# Mutating a helical minibinder against a head-to-tail stopper

A tryptophan on one of the target's strands stood out in this site, lying beside a loop rich in hydrophobic residues. The target was the head-to-tail stopper from Actinomycetaceae, possibly just one domain of it, and the binder was a helical design of 74 residues. All structures and binding changes described here were computed, not observed in an experiment.

Target sequence: MLKRITTTLMIYRAPQGVDDDGYPLLERPWTQWETVAWPVWTVSPRWEEREHAGGRQTVASGLRISAPIDGPRPEPDDVVMVPGLESGGPYRVSGEVLVWDRNPFLAVTRLRGIVVNLERSRR

Starting binder: SDEEDINMLLFLIMLAAAEGYLSEQTREAIKQASPQVRQRVREIIQEGVEEYKDDKNIAKIFKQALKILDAVEQ

The tryptophan was the target's W100, which the binder approached with helix 1. Each variant was built on the best design so far, the incumbent, and compared with it.

## D5R and F11T

In summary, D5->R with F11->T was a large predicted setback. The binder's D5 had rested against target L2, while its F11 had nestled among target W41, W100, L111, R112, G113, I114 and V115. The variant found no reliable placement. A small, polar threonine probably could not fill that pocket, though the charge reversal may also have mattered.

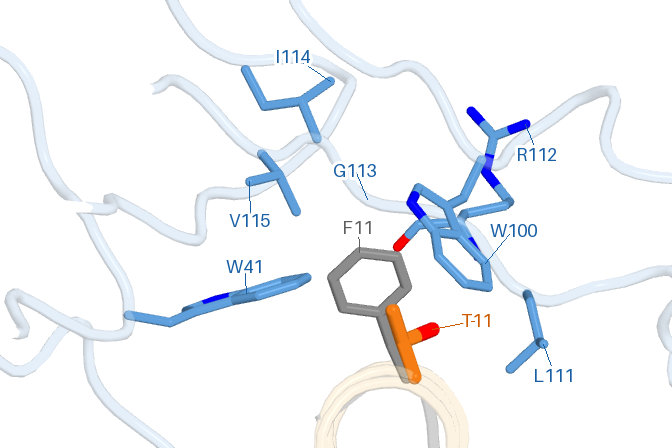
F11->T laid onto the earlier pose near target W41, W100 and V115, with the old side chain gray, the new one orange and target residues blue. The close-ups each come from a single predicted structure, whose polar contacts are dashed; the text counts only contacts that most of the models share.

## A29M and E51K

The verdict on A29->M with E51->K was beneficial for predicted binding, and both were carried forward. In binder helix 2, A29 had made no lasting contact, whereas methionine reached target L2, R4 and W41. Position 51 only grazed target A107 with either side chain. Elsewhere, the binder's E4 and D5 gained salt bridges to target R4, and its M14 left target L111. The added packing was a plausible cause, but neither mutation was tested alone.

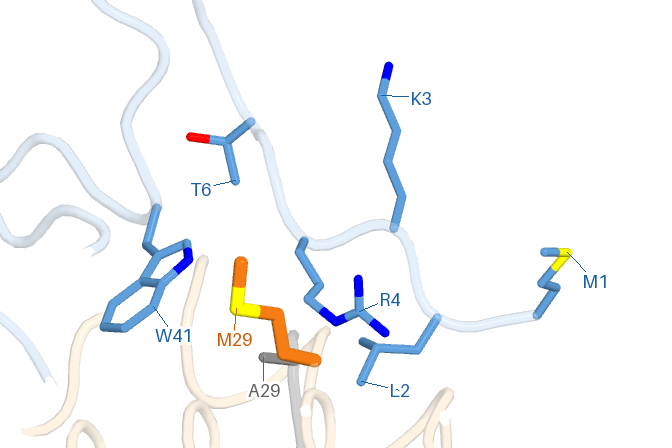
A29->M beside target L2, R4 and W41.

## F11Y and I58Y

The modelled interaction suffered badly with F11->Y and I58->Y. The binder's Y11 still met target W41, W100, L111 and G113 but lost R112, I114 and V115, suggesting that the pocket had little room for a hydroxyl. Binder position 58, in helix 4, lay against target F105 both before and after.

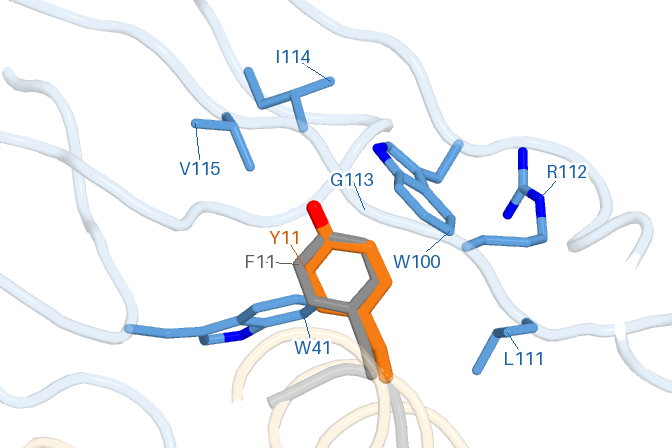
F11->Y among target W41, W100, L111 and V115.

## F11M and L15S

F11->M and L15->S, both in binder helix 1, strongly disfavored predicted binding. The pair removed the ring from the pocket and the leucine that had covered target V115, and no dependable complex emerged. Methionine is hydrophobic, but presumably a poor substitute for a flat, rigid ring.

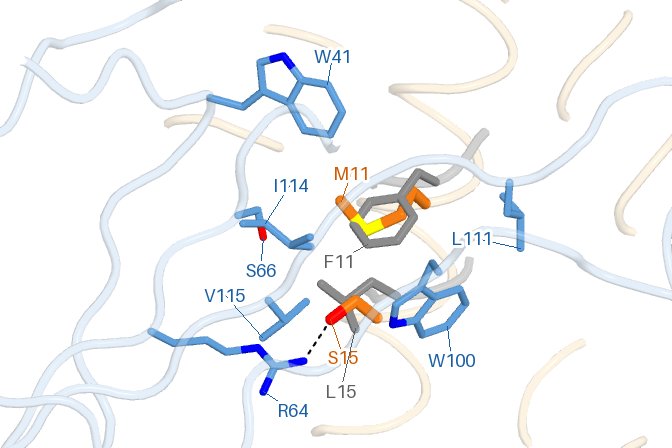
F11->M and L15->S near target W41, W100 and V115.

## F11I and Q25M

Predicted affinity fell sharply after F11->I and Q25->M, and the binder's position became uncertain. Its Q25 had touched target T42 and hydrogen-bonded to the backbone of V43, a bond that a methionine side chain could hardly reproduce. Branched isoleucine probably fitted the F11 pocket poorly as well.

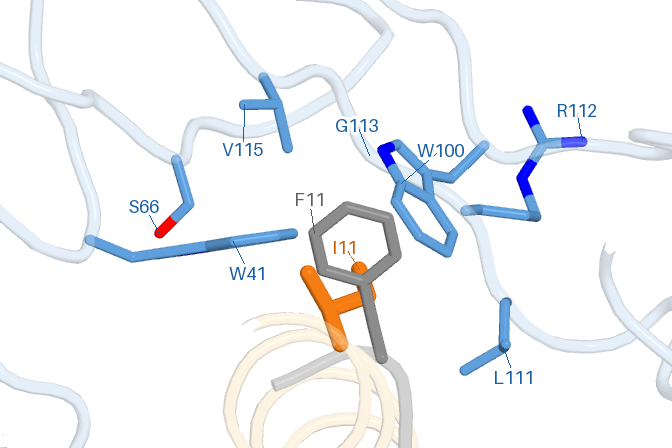
F11->I near target W41, W100 and V115.

## L15S and I44S

L15->S with I44->S amounted to a neutral change in the prediction, and the incumbent stayed. Binder position 15 let go of target V115, while position 44, in helix 3, traded packing against target T109 for a glancing contact with L106. The binder's L10 also lost target L111. Since serine was tolerated at position 15 here, F11->M was the likelier cause of the earlier collapse.

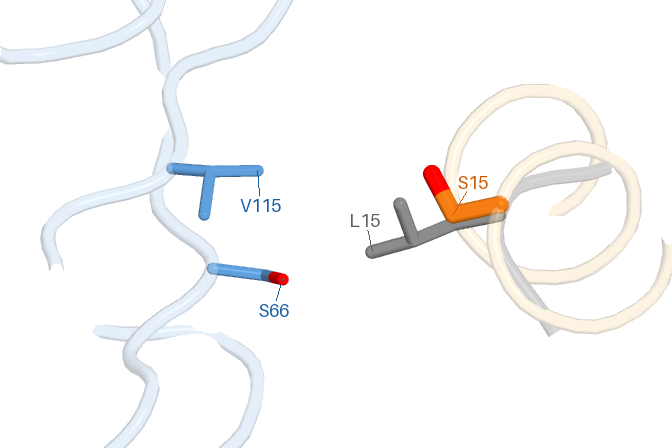
L15->S beside target S66 and V115.

## Q25D and Y52L

Q25->D with Y52->L was judged detrimental to computed binding. The binder's aspartate kept the contact with target T42 and the hydrogen bond to the V43 backbone, and added T6. Its Y52 had only brushed target F105 and L106, whereas leucine settled against F105. These contacts did not explain the decline.

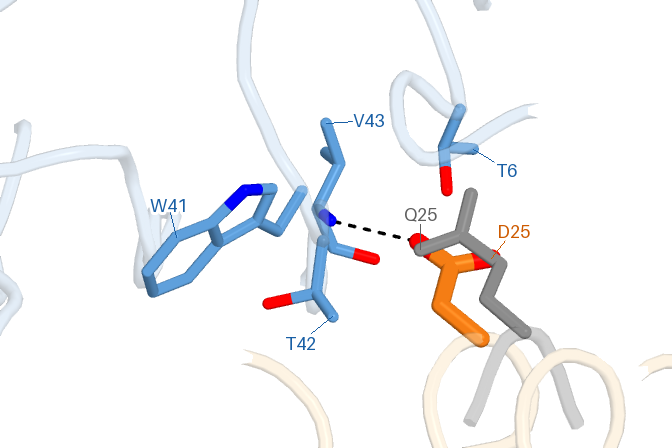
Q25->D beside target T6, T42 and V43.

## A18I and E47Q

The predicted interaction benefited from A18->I and E47->Q, and both joined the incumbent. Neither binder position had held a steady contact before. Now I18, in helix 1, leaned on target W100, Q47 skimmed target V108, and the binder's M14 regained target L111. Covering the indole with a larger aliphatic group seemed the likelier source of the gain, although it was not isolated.

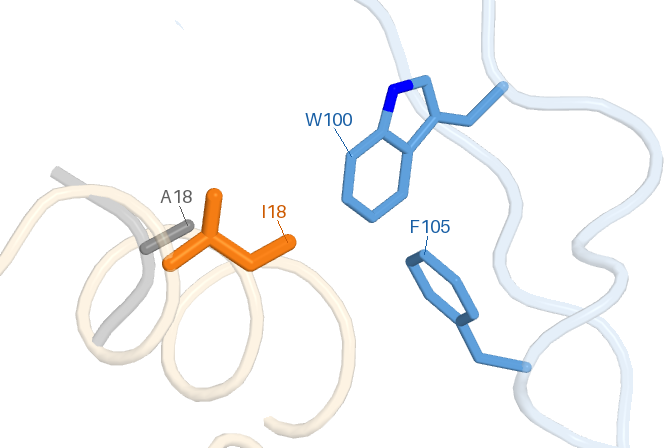
A18->I beside target W100 and F105.

## E4D and I18H

Together, E4->D and I18->H weighed heavily against predicted binding. The binder's E4 had lain along target R4 and formed a salt bridge with it, which the shorter aspartate apparently could not reach to make. Its more polar H18 lost the contact that isoleucine had made with target W100. A contact gained between binder F11 and target L111 did not compensate.

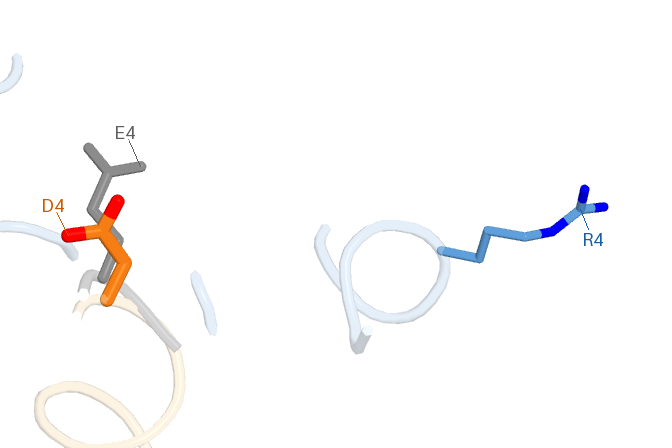
E4->D beside target R4.

## L15R

Computed affinity increased with L15->R, and this single mutation was kept. The binder's leucine had touched target V115, while arginine retained that contact and extended to W100. Around it, binder F11 gained target L111, and M14 moved from L111 to W100 and F105, although binder Q25 lost its packing with target V43 and Y52 its hydrogen bond to the P104 backbone. Given that serine had been tolerated, the benefit probably came from new reach to the indole, a good partner for arginine's long chain and positive charge.

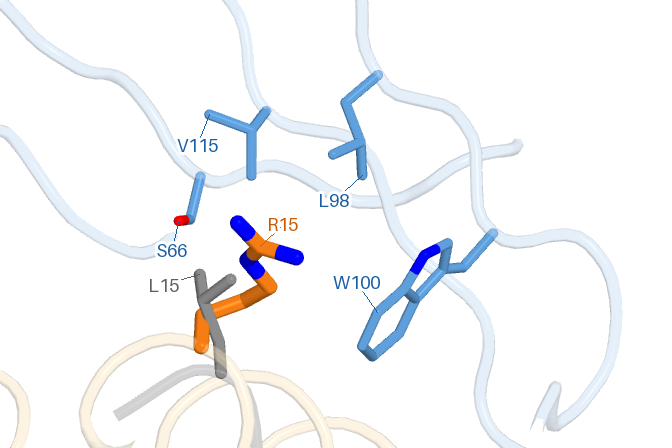
L15->R among target S66, L98, W100 and V115.

## M8V and Y52F

On balance, M8->V with Y52->F was a predicted setback. The binder's M8 had spanned target L2, R4 and W41, and the shorter valine missed L2. Without its hydroxyl, binder position 52 still touched target F105 but no longer hydrogen-bonded to its backbone. Binder K51 lost its bond to that backbone too, and M14 and R15 came off target W100, while D5 gained a bond to the target's L2 backbone. Either mutation could have loosened the fit.

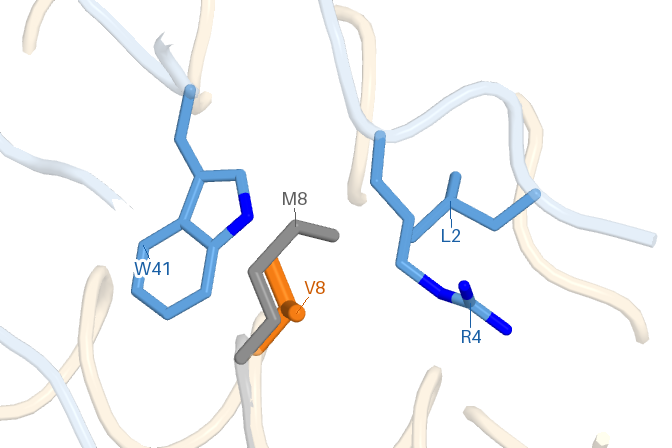
M8->V beside target L2, R4 and W41.

## A33D and F62W

The computed verdict on A33->D with F62->W was strongly detrimental. In a binder loop, A33 had grazed target L2, and aspartate instead formed a salt bridge with R4. Binder W62 kept the phenylalanine's contact with target F105 and added L106. However, binder E4 lost its hold on target R4, and M8 lost L2. The new acid may have competed for the arginine, or the bulkier ring may have shifted the binder.

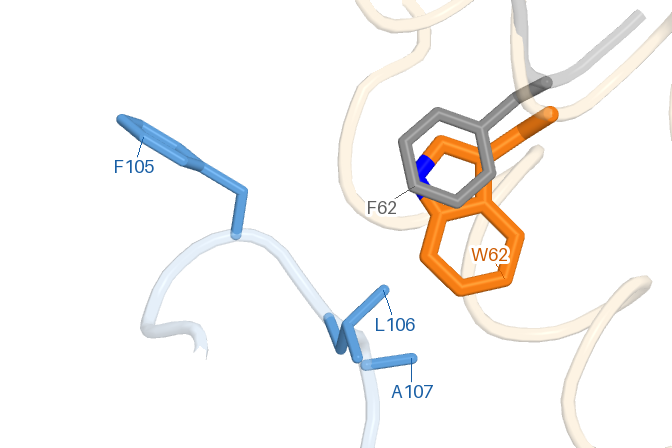
F62->W beside target F105, L106 and A107.

## G48K and F62L

With G48->K and F62->L, the modelled interaction suffered greatly. Binder position 48 swapped a faint contact with target L106 for one with A107, and position 62 gave up target F105 and merely grazed A107. In binder helix 1, L10, F11 and L12 lost target L111, R112 and W41 respectively, although M14 gained target L111 and R15 bonded to S66. Inserting a lysine and removing a ring seemed to have disturbed the whole seating.

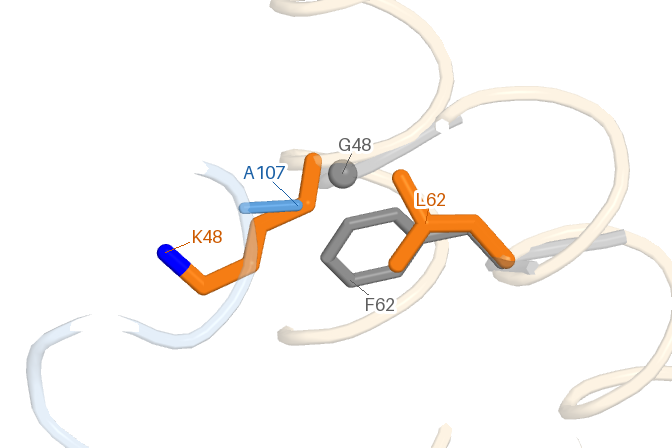
G48->K and F62->L near target A107, with the old binder laid onto the new pose.

## A71E

A71->E had a neutral influence on predicted binding and was not retained. Neither side chain at this position in binder helix 4 engaged the target, so the added charge presumably had nothing to act on.

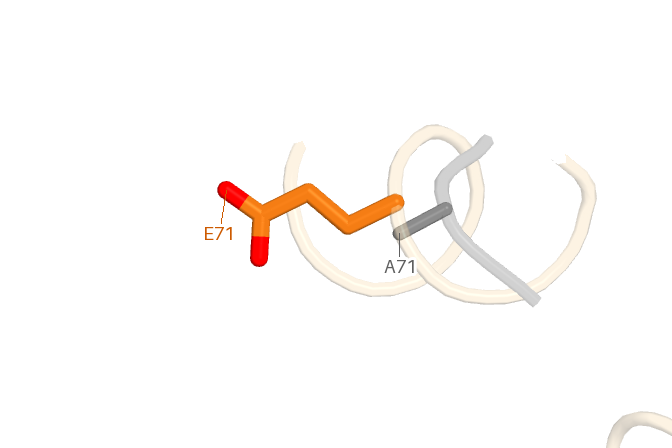
A71->E, with no target residue close enough to draw.

## M8E and A33V

Expected affinity dropped steeply following M8->E and A33->V, leaving no trustworthy binding mode. The binder's A33 had been marginal to target L2, but its M8 had sat against target L2, R4 and W41. Despite the nearby arginine, a carboxylate probably suited that partly hydrophobic surface poorly.

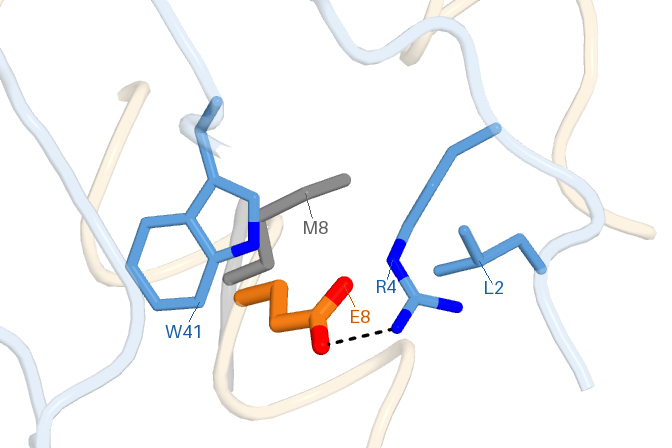
M8->E near target L2, R4 and W41.

## L12Y

L12->Y proved a major setback in the prediction. The binder's leucine had fitted against target W41 and T42, and with tyrosine the complex could not be placed convincingly. As this was the only mutation, the larger, more polar side chain evidently did not suit the spot, perhaps for lack of room.

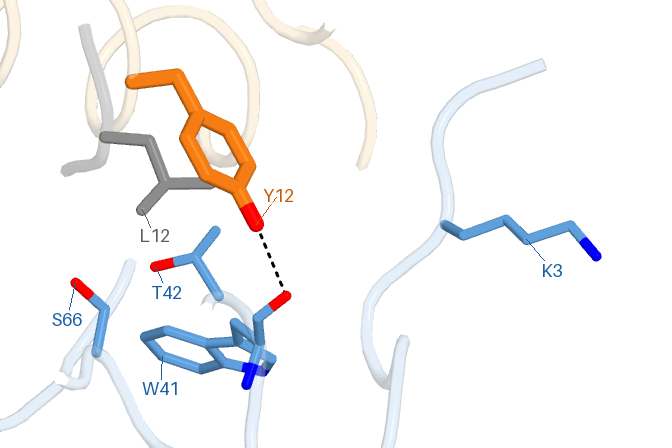
L12->Y near target K3, W41, T42 and S66.

## N57R

N57->R was inconsequential for computed binding, and the incumbent stood. This position in binder helix 4 made no persistent target contact with either side chain.

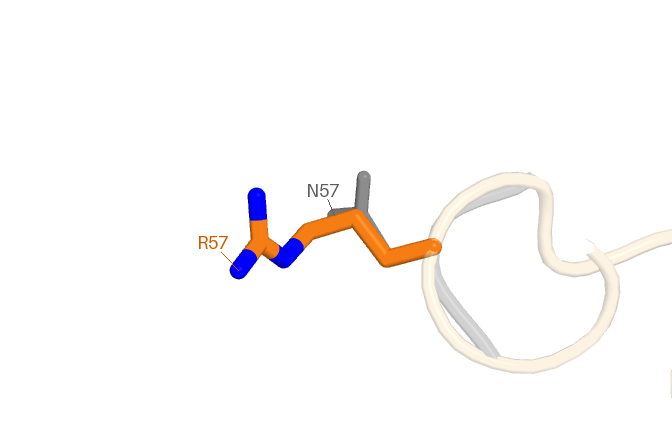
N57->R, with no target residue close enough to draw.

## The final design

The best design carried L15->R, A18->I, A29->M, E47->Q and E51->K. It was predicted to bind far better than the start, with a confidently modelled interface.

Final binder: SDEEDINMLLFLIMRAAIEGYLSEQTREMIKQASPQVRQRVREIIQQGVEKYKDDKNIAKIFKQALKILDAVEQ

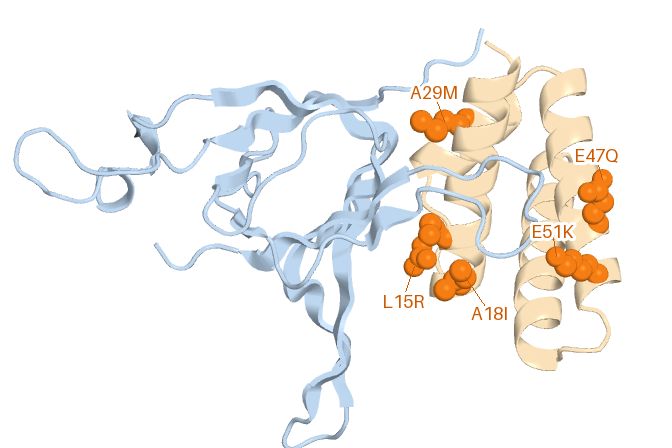
The final complex, with the target pale blue, the binder pale orange and the side chains that differ from the start as orange spheres.

## What this target wanted

The predictions favored phenylalanine at binder position 11, in the pocket lined by target W41, W100 and V115. Every variant that replaced it fared far worse, though each carried a second mutation. They also favored covering target W100 with the binder's M14, R15 and I18, and target W41 with flexible methionines at 8 and 29 and a leucine at 12.

Around that core, the preferred designs had a glutamate at binder position 4 long enough to reach target R4, and glutamine at 25 bonding to the target's V43 backbone. Binder E19 paired with target R64 but was never varied. Target F105 was held by the binder's I58 and F62, with K51 and Y52 bonding to its backbone.

The clearest thing to avoid was tyrosine at binder position 12. Paired mutations also argued against a shorter or acidic residue at 8, histidine at 18, an extra acid at 33, lysine at 48 and resizing F62. Added charges at binder positions 57 and 71, outside the interface, brought no predicted gain.